# A nanobody against a helix-turn-helix regulator

The target was a helix-turn-helix transcriptional regulator from Steroidobacteraceae, possibly a single domain of the full protein.

Target sequence: MSTIRAESKRYFAALGAHICQLRKARGMTQAELSRAIGVSQQAVFAYELGERRVSVLILARVAKVFAMPVEQLIGMARPVHDRKRRVSHRAIRHAERLMALSKTQQRFVVRILDLLEDRSAAGK

Starting nanobody (VHH): QVQLVESGGGLVQVGGSLRLSCVVSGSTFSFILMGWYRQAPGKRREMVADIFNTGTLFYAGSVKGRFTISRDNAKKTSYLQMNNVKPEDTGVYYCRLLRGRSYWGQGTQVTVSS

A model of the two together, with the target as the first chain:
């Protein structure tokens, strides 16, 4: 049961790396992020290394700056492995084709995907 | 293509006021940060004021209380209201927009005469 502290350390290290990646993708420096969320640059540095735990308040501010849902920021939707399986250009084109369909047609396609996913998700 | 055009620079007397504008042209207007930077002769470019997509504002200590950054999203424009200007405020003022990368304007000269 000492695993809770070990799990927490791994989680905040991964979260910090994720924040760093998202910040860099947006072209922000640590100083700029620190100003946007109201903390010191040293705090951002420590958050990104996982050496300082990110409070819920700060996490909410980061999510707003990055224009993304908090659940996506904290990884509740997908783990780190799924992030490395980034959407290909081909998949983006298919997503755009789906968006051009009516809402009824989109729902139908999603139902088909749900049925197919039951057969493919195992073993990964 | 994103382009930034500053205007409103010029000569201003010490203690006076000046308003700089930065119009963003190109495709969709979106940003993480719009800011104003300045560079005096022989000095490094420094941040003057930032406005974030969240509405959060940040000012350099040297201009806090005298300068105000704002934006008009409908006009795709950022403003820097400069009040009670000092000789130290002399320099070229650059508009910056951060959207995946930084975009910069050509700059507008502000000269504070004593």
């Amino acid at each position: 049961m000492s695993t809770i502290r070990a799990e927490s350390k791994r989680y905040f290290a991964a979260l910090g790396a994720h924040i760093c990646q998202l910040r860099k993708a947006r072209g922000m420096t640590q100083a700029e992020l620190s100003r946007a969320i109201g903390v010191s640059q040293q705090a951002v540095f420590a958050y990104e290394l996982g050496e300082r735990r990110v409070s819920v308040l700060i996490l909410a501010r980061v999510a707003k700056v990055f224009a993304m849902p908090v659940e996506q920021l904290i990884g509740m939707a997908r783990p780190v492995h799924d992030r490395k399986r980034r959407v290909s250009h081909r998949a983006i084109r298919h997503a755009e084709r789906l968006m051009a369909l009516s809402k009824t047609q989109q729902r139908f396609v999603v139902r088909i995907l749900d049925l197919l996913e039951d057969r493919s998700a195992a073993g990964k | 293509q994103v382009q930034l055009v500053e205007s409103g620079g010029g000569l201003v007397q010490v203690g006076g006021s000046l308003r700089l504008s930065c119009v963003v042209s190109g495709s969709t207007f979106s940003f993480i940060l719009m800011g104003w930077y300045r560079q005096a002769p022989g000095k490094r470019r420094e941040m003057v004021a930032d406005i974030f997509n969240t509405g959060t504002l940040f000012y350099a200590g040297s201009v806090k209380g005298r300068f105000t950054i704002s934006r008009d999203n409908a006009k795709k424009t950022s403003y820097l209201q400069m009040n009670n200007v000092k000789p130290e405020d002399t320099g070229v003022y650059y508009c910056r927009l951060l959207r995946g990368r930084s975009y910069w304007g050509q700059g507008t000269q502000v000269t504070v005469s004593s």

The site on the target comprised the helical residues Ala25, Arg26, Glu32, Arg35, Ala36, Lys64 and Val65, together with Gly27, Met28 and Gly38 in loops. Residues are numbered sequentially along each chain, without an antibody numbering scheme.

All structures and binding outcomes here were predicted by computer, and none was measured. Each candidate was made from the parent sequence, meaning the best design up to that point, and compared with it. Mutations always refer to the nanobody.

1. Thr56 to Met, in CDR2, gave a predicted loss. Threonine had only grazed target Arg35 and Ala36, and the methionine variant could not be placed reliably on the target. So light a contact did not explain the loss.

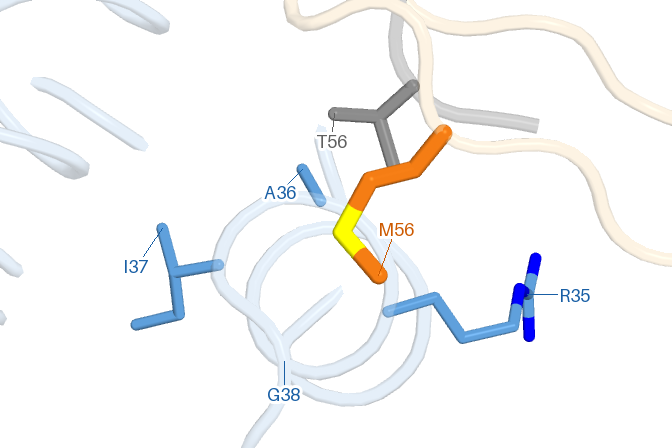
Thr56 to Met near target Arg35 and Ala36, with the old side chain in gray, the new one in orange and target residues in blue. Throughout, dashed lines are the polar contacts of just the one model drawn; the text counts only contacts that most of the models share.

2. Leu33 to Tyr, in CDR1, was predicted to weaken binding greatly. Leucine had rested against target Glu32, and with tyrosine no dependable binding arrangement emerged. The larger, more rigid ring may not have fitted the space beside that glutamate.

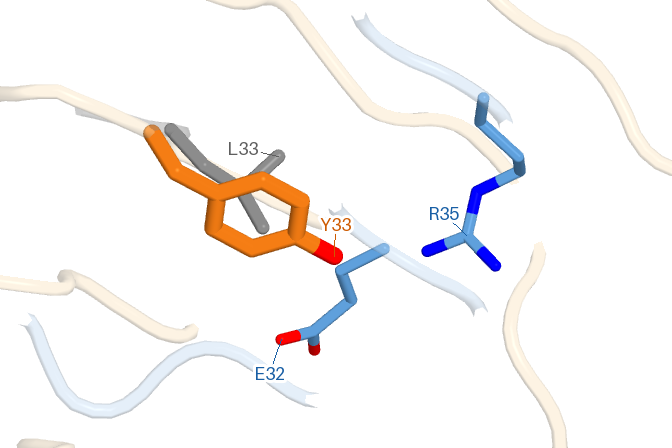
Leu33 to Tyr, with target Glu32 and Arg35.

3. With Ile32 to Leu in CDR1 and Thr56 to Val in CDR2, predicted binding was reduced. Ile32 had lain against target Arg26 and Met28, while Thr56 brushed Arg35 and Ala36. Although both mutations roughly preserved size, the complex became uncertain. Altered branching at 32 or the missing hydroxyl at 56 could have been responsible.

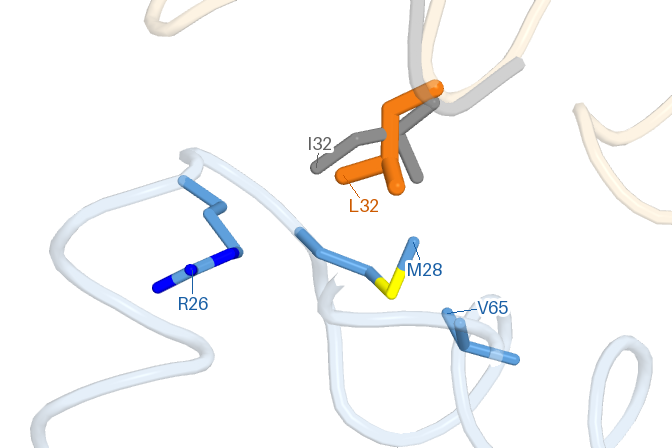
Ile32 to Leu beside target Arg26, Met28 and Val65.

4. Asp50 to Gly in CDR2, paired with Arg96 to Thr in CDR3, was predicted to be harmful. Asp50 had formed a salt bridge with target Arg35, and Arg96 another with target Glu32. The neutral replacements could form neither, and the candidate had no reliable placement, suggesting that at least one charge pair mattered.

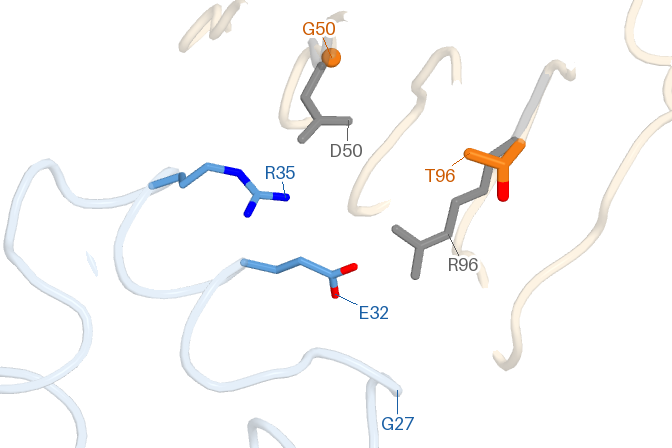
Asp50 to Gly and Arg96 to Thr, overlaid on the parent's pose, with target Gly27, Glu32 and Arg35.

5. Phe52 to Ile, in CDR2, brought a large predicted loss. The phenyl ring had covered target Arg35 and Ala36, and no convincing complex was found without it. Hydrophobicity alone seemed insufficient, perhaps because a flat ring lies along an arginine better than a branched chain does.

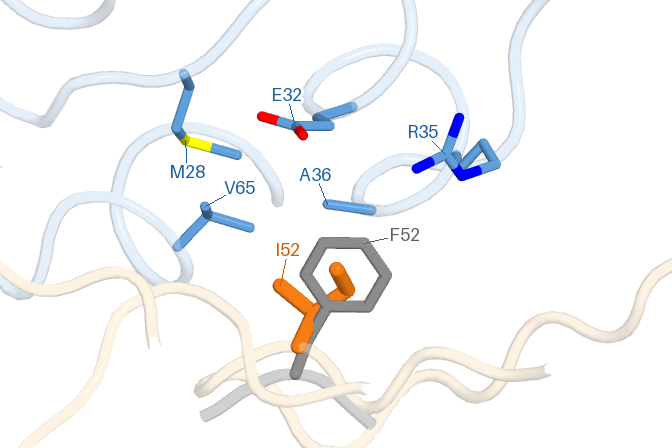
Phe52 to Ile, overlaid on the parent's pose, near target Glu32, Arg35 and Ala36.

6. Asp50 to Glu and Thr56 to Arg, both in CDR2, were predicted to strengthen binding. Glu50 kept the salt bridge to target Arg35, and Arg56 made firmer contact with target Ala36 than threonine had. Each also approached a like charge on the target, Glu50 near Glu32 and Arg56 near Arg61. Longer reach may have outweighed that repulsion, though neither mutation could be credited alone. Both entered the parent sequence.

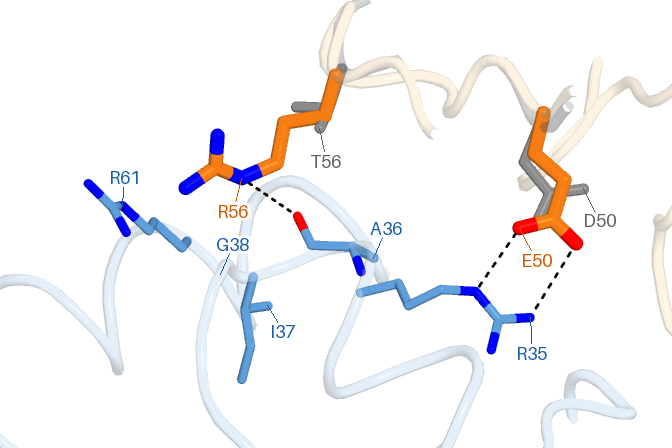
Asp50 to Glu and Thr56 to Arg, with target Arg35, Ala36 and Arg61.

7. After Asn53 to Leu in CDR2 and Leu98 to Tyr in CDR3, the modelled interaction got much weaker. Asn53 had hydrogen-bonded to the backbone of target Val65, and Leu98 had sat against target Gly27 and Met28. The new geometry was unresolved, but a leucine side chain cannot make that bond, and tyrosine may have crowded the target loop.

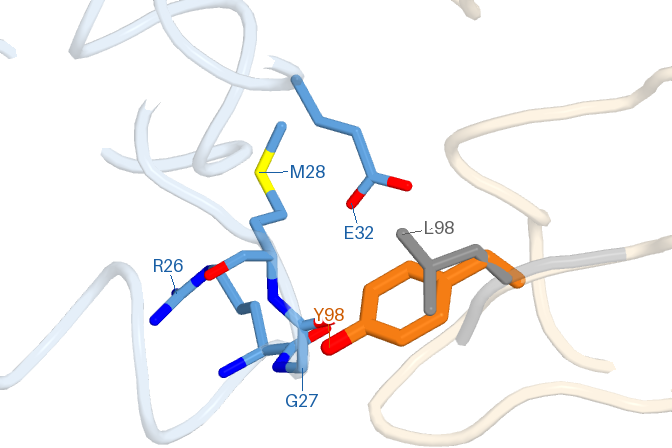
Leu98 to Tyr, superimposed on the parent's pose, beside target Gly27 and Met28.

8. Leu33 to Thr in CDR1, with Gly100 to Leu in CDR3, sharply reduced predicted binding. Leu33 had contacted target Glu32, while Gly100 skimmed target Ala25, Arg26 and Gly27. This candidate could not be positioned with confidence. Lost packing at 33, added bulk at 100, or both might have been the cause.

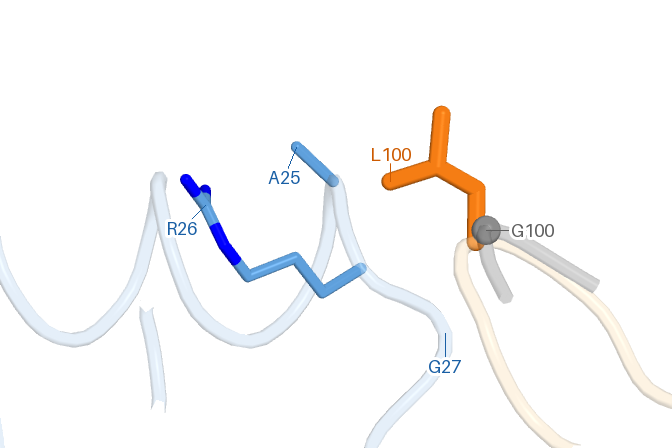
Gly100 to Leu, overlaid on the parent's pose, with target Ala25, Arg26 and Gly27.

9. Arg96 to Lys, in CDR3, produced a predicted gain and was carried forward. Lysine retained the salt bridge that arginine had made with target Glu32. Its smaller charged group may have fitted more easily, although the contacts themselves showed no difference.

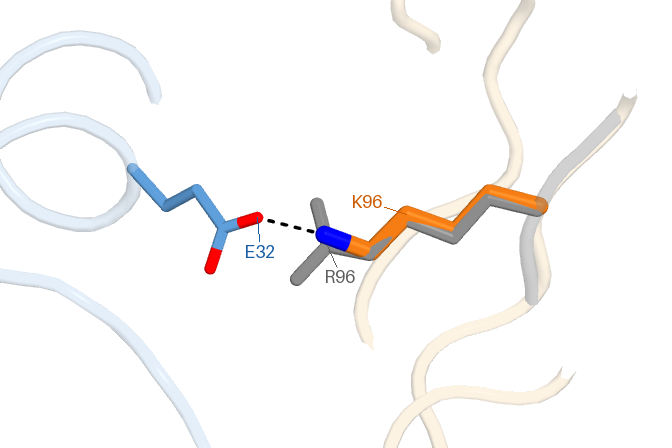
Arg96 to Lys beside target Glu32, with the earlier nanobody overlaid on the new pose.

10. Thr54 to Leu and Phe58 to Tyr, both in CDR2, were predicted to be very harmful. Leu54 kept threonine's contacts with target Lys64 and Val65 and also reached Arg61. Tyr58 lay against target Arg35, as phenylalanine had. These contacts left the loss unexplained, and showed that touching more of the target need not improve a design.

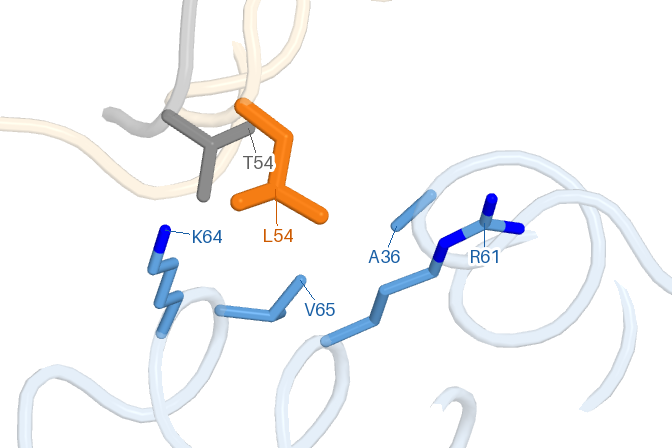
Thr54 to Leu among target Arg61, Lys64 and Val65.

11. Arg56 to Val in CDR2 and Lys96 to Arg in CDR3 caused a large predicted loss. In the parent sequence, Arg56 touched target Ala36 and hydrogen-bonded to the backbone of Arg35, while Lys96 paired with target Glu32. No trustworthy complex emerged for the candidate. It reversed the previous gain at 96, and valine's inability to make the hydrogen bond probably added to the cost.

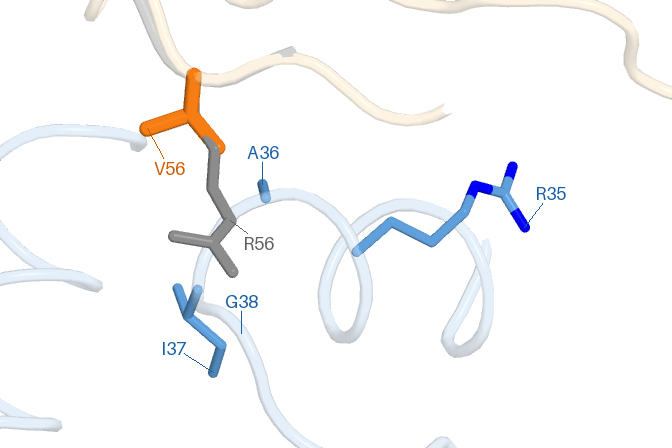
Arg56 to Val, superimposed on the parent's pose, near target Arg35 and Ala36.

12. Phe29 to Ser, in CDR1, left predicted binding essentially unchanged. Neither residue made a consistent contact with the target, which may explain the tolerance, although the nanobody shifted position. The parent sequence kept Phe29.

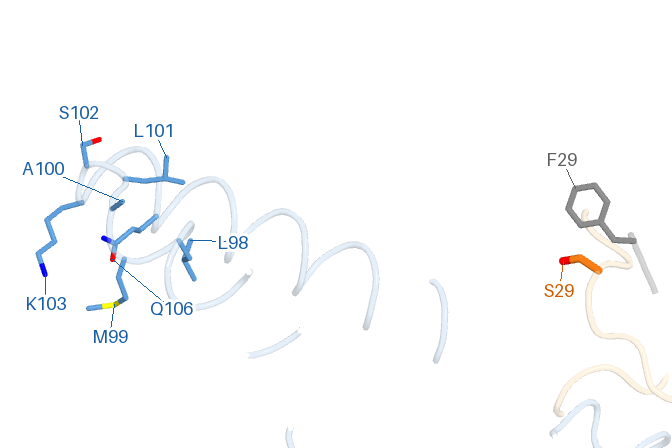
Phe29 to Ser, shown with the target's Leu98 through Lys103 and Gln106.

13. Glu50 to Leu in CDR2, combined with Leu98 to Ile in CDR3, was predicted to weaken binding severely. Leu50 lost the salt bridge to target Arg35 and only brushed Glu32, while Ile98 met target Arg26 and Met28 instead of Gly27 and Met28. The nanobody moved: its Ile32 traded target Met28 for Val65, its Tyr37 hydrogen-bonded to Glu32, and its Ser102 reached Gly27. These contacts apparently did not compensate, and the missing salt bridge was a plausible contributor to the loss.

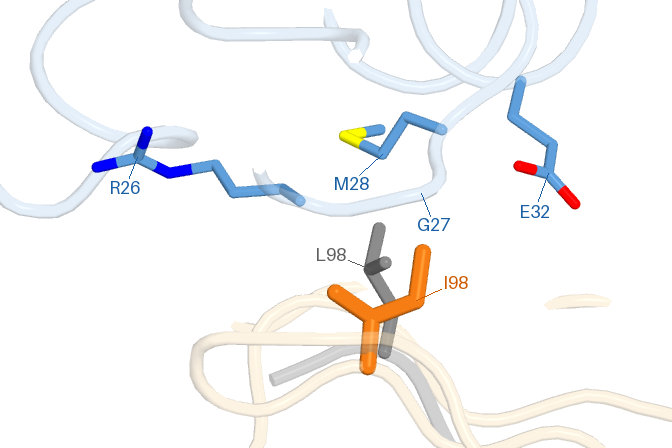
Leu98 to Ile near target Arg26, Gly27 and Met28, with the parent overlaid on the new pose.

14. With Gly100 to Ile, in CDR3, the modelled interaction became far weaker. Glycine had lightly touched target Ala25, Arg26 and Gly27, whereas isoleucine found no lasting partner. The nanobody shifted, and its Leu98 lost contact with target Gly27. The loop probably depended on glycine's small size or backbone freedom.

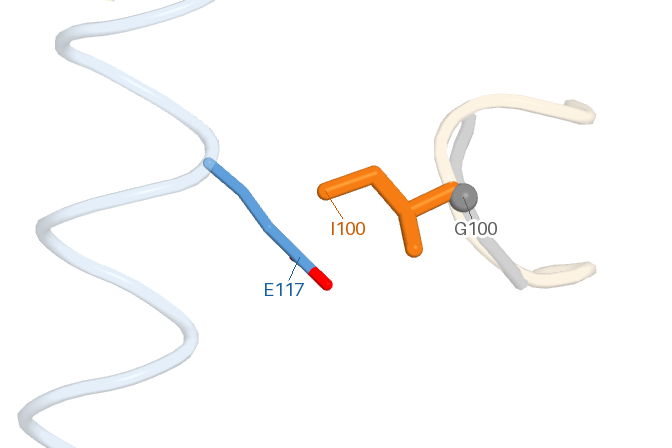
Gly100 to Ile and target Glu117, with the parent overlaid on the new pose.

15. Phe52 to Asp, in CDR2, greatly reduced predicted binding. The ring's contacts with target Arg35 and Ala36 gave way to an uncertain complex, even though aspartate can in principle pair with arginine. Together with the isoleucine result, this suggested a need for broad, flat packing surface.

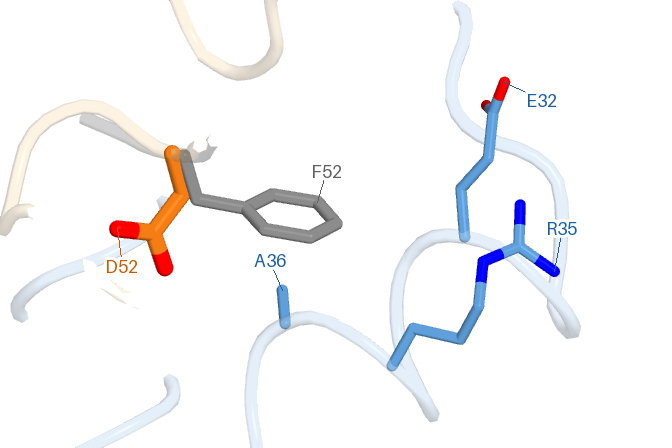
Phe52 to Asp, superimposed on the parent's pose, with target Glu32, Arg35 and Ala36.

16. Arg99 to Gly, in CDR3, was predicted to be harmful. Neither side of the swap involved a steady partner on the target, so the contacts offered no explanation. One possibility was that a second glycine beside Gly100 made the loop too flexible.

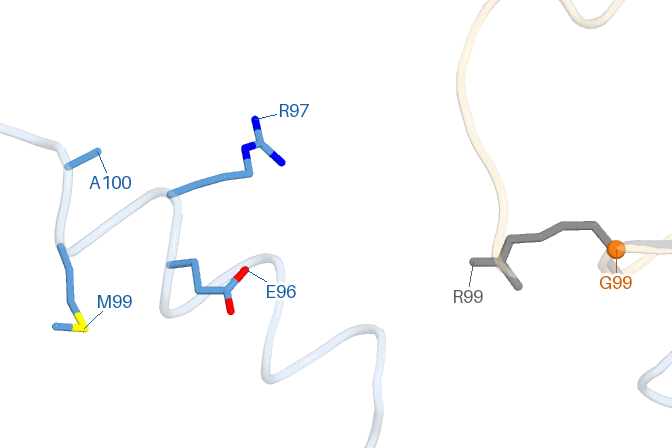
Arg99 to Gly, shown with the target's Glu96, Arg97, Met99 and Ala100.

17. Phe58 to Val, in CDR2, improved predicted binding. The smaller side chain still leaned on target Arg35, and the nanobody's Arg56 was no longer close to target Arg61. Relief of that repulsion may have accounted for the gain. Val58 joined the parent sequence.

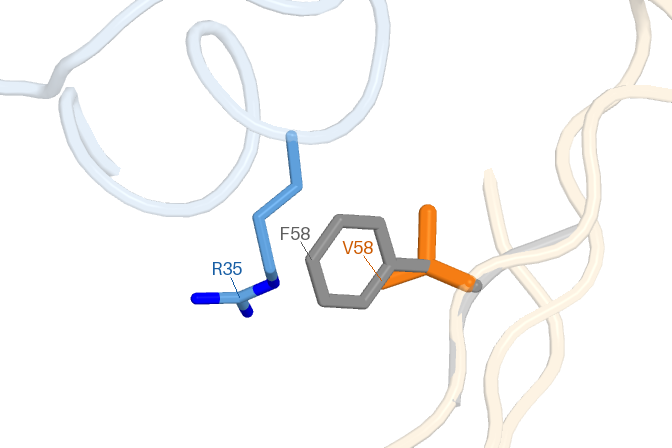
Phe58 to Val beside target Arg35, with the earlier nanobody overlaid on the new pose.

18. Ile32 to His in CDR1 and Lys96 to Tyr in CDR3 led to a large predicted loss. Ile32 had nestled against target Arg26 and Met28, and Lys96 had paired with target Glu32. The candidate lacked a well-defined placement. Greater polarity at 32 and loss of the charge at 96 were both plausible causes.

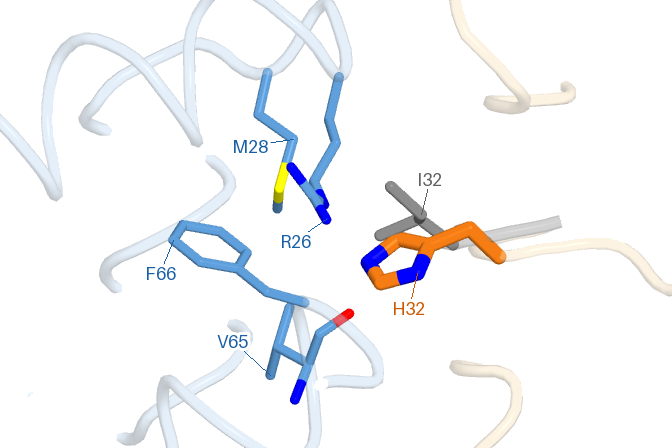
Ile32 to His, overlaid on the parent's pose, near target Arg26, Met28 and Val65.

19. Ser27 to Phe in CDR1, with Glu50 to Trp in CDR2, was predicted to weaken binding markedly. Nanobody position 27 had no consistent target contact before or after. Trp50 lay against target Glu32 and Arg35 in a shifted complex but could not form glutamate's salt bridge, making it the likelier, though unproven, cause.

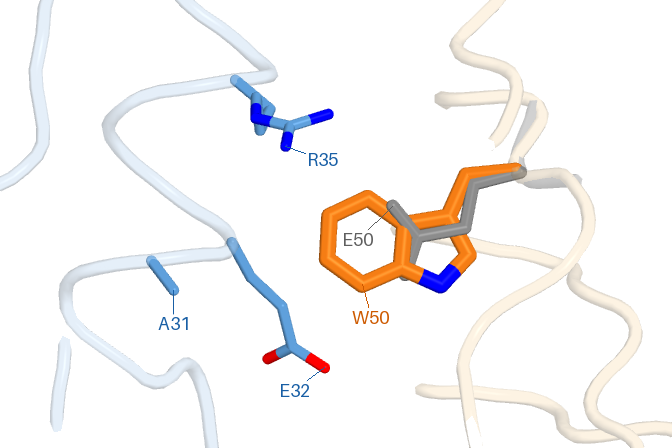
Glu50 to Trp near target Ala31, Glu32 and Arg35, with the parent overlaid on the new pose.

The best design overall was candidate 17, which carried Asp50 to Glu, Thr56 to Arg, Phe58 to Val and Arg96 to Lys. Its predicted binding was far better than that of the starting nanobody, and its interface was modelled with confidence.

Final sequence: QVQLVESGGGLVQVGGSLRLSCVVSGSTFSFILMGWYRQAPGKRREMVAEIFNTGRLVYAGSVKGRFTISRDNAKKTSYLQMNNVKPEDTGVYYCKLLRGRSYWGQGTQVTVSS

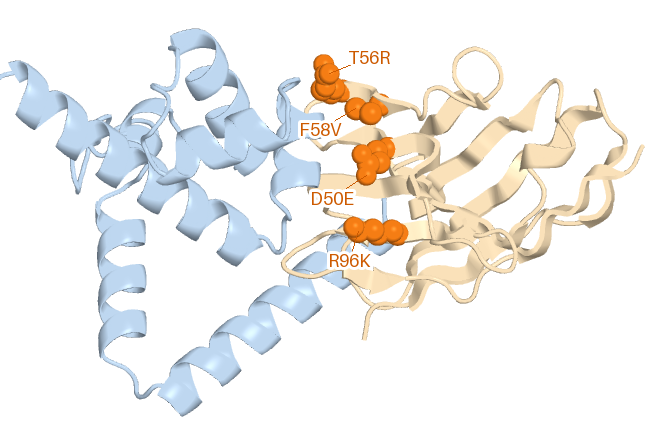
The final complex, with the target in pale blue, the nanobody in pale orange and the side chains that differ from the start as orange spheres.

The predictions favored a binder that answered the target's two neighbouring charges, with Glu50 pairing with target Arg35 and Lys96 with target Glu32. Lysine did better than arginine at 96. Every candidate that removed either charge lost ground, although each also carried a second mutation.

Around target Arg35 and Ala36, the favored CDR2 had an aromatic ring at 52, a compact valine at 58 and an arginine at 56 that reached the target backbone. Its Asn53 hydrogen-bonded to the backbone of target Val65, and its Thr54 met Lys64 and Val65. Aliphatic side chains supplied further packing: Ile32 against target Arg26 and Met28, Leu33 against Glu32, and Leu98 against Gly27 and Met28. The nanobody's Gly100 made a backbone-to-backbone hydrogen bond with target Arg26.

The single mutations argued against giving up the ring at 52, or placing tyrosine at 33, methionine at 56, glycine at 99 or a bulky residue at 100. Overall, the predictions favored adjusting side-chain size and reach while preserving both salt bridges and the packing around them.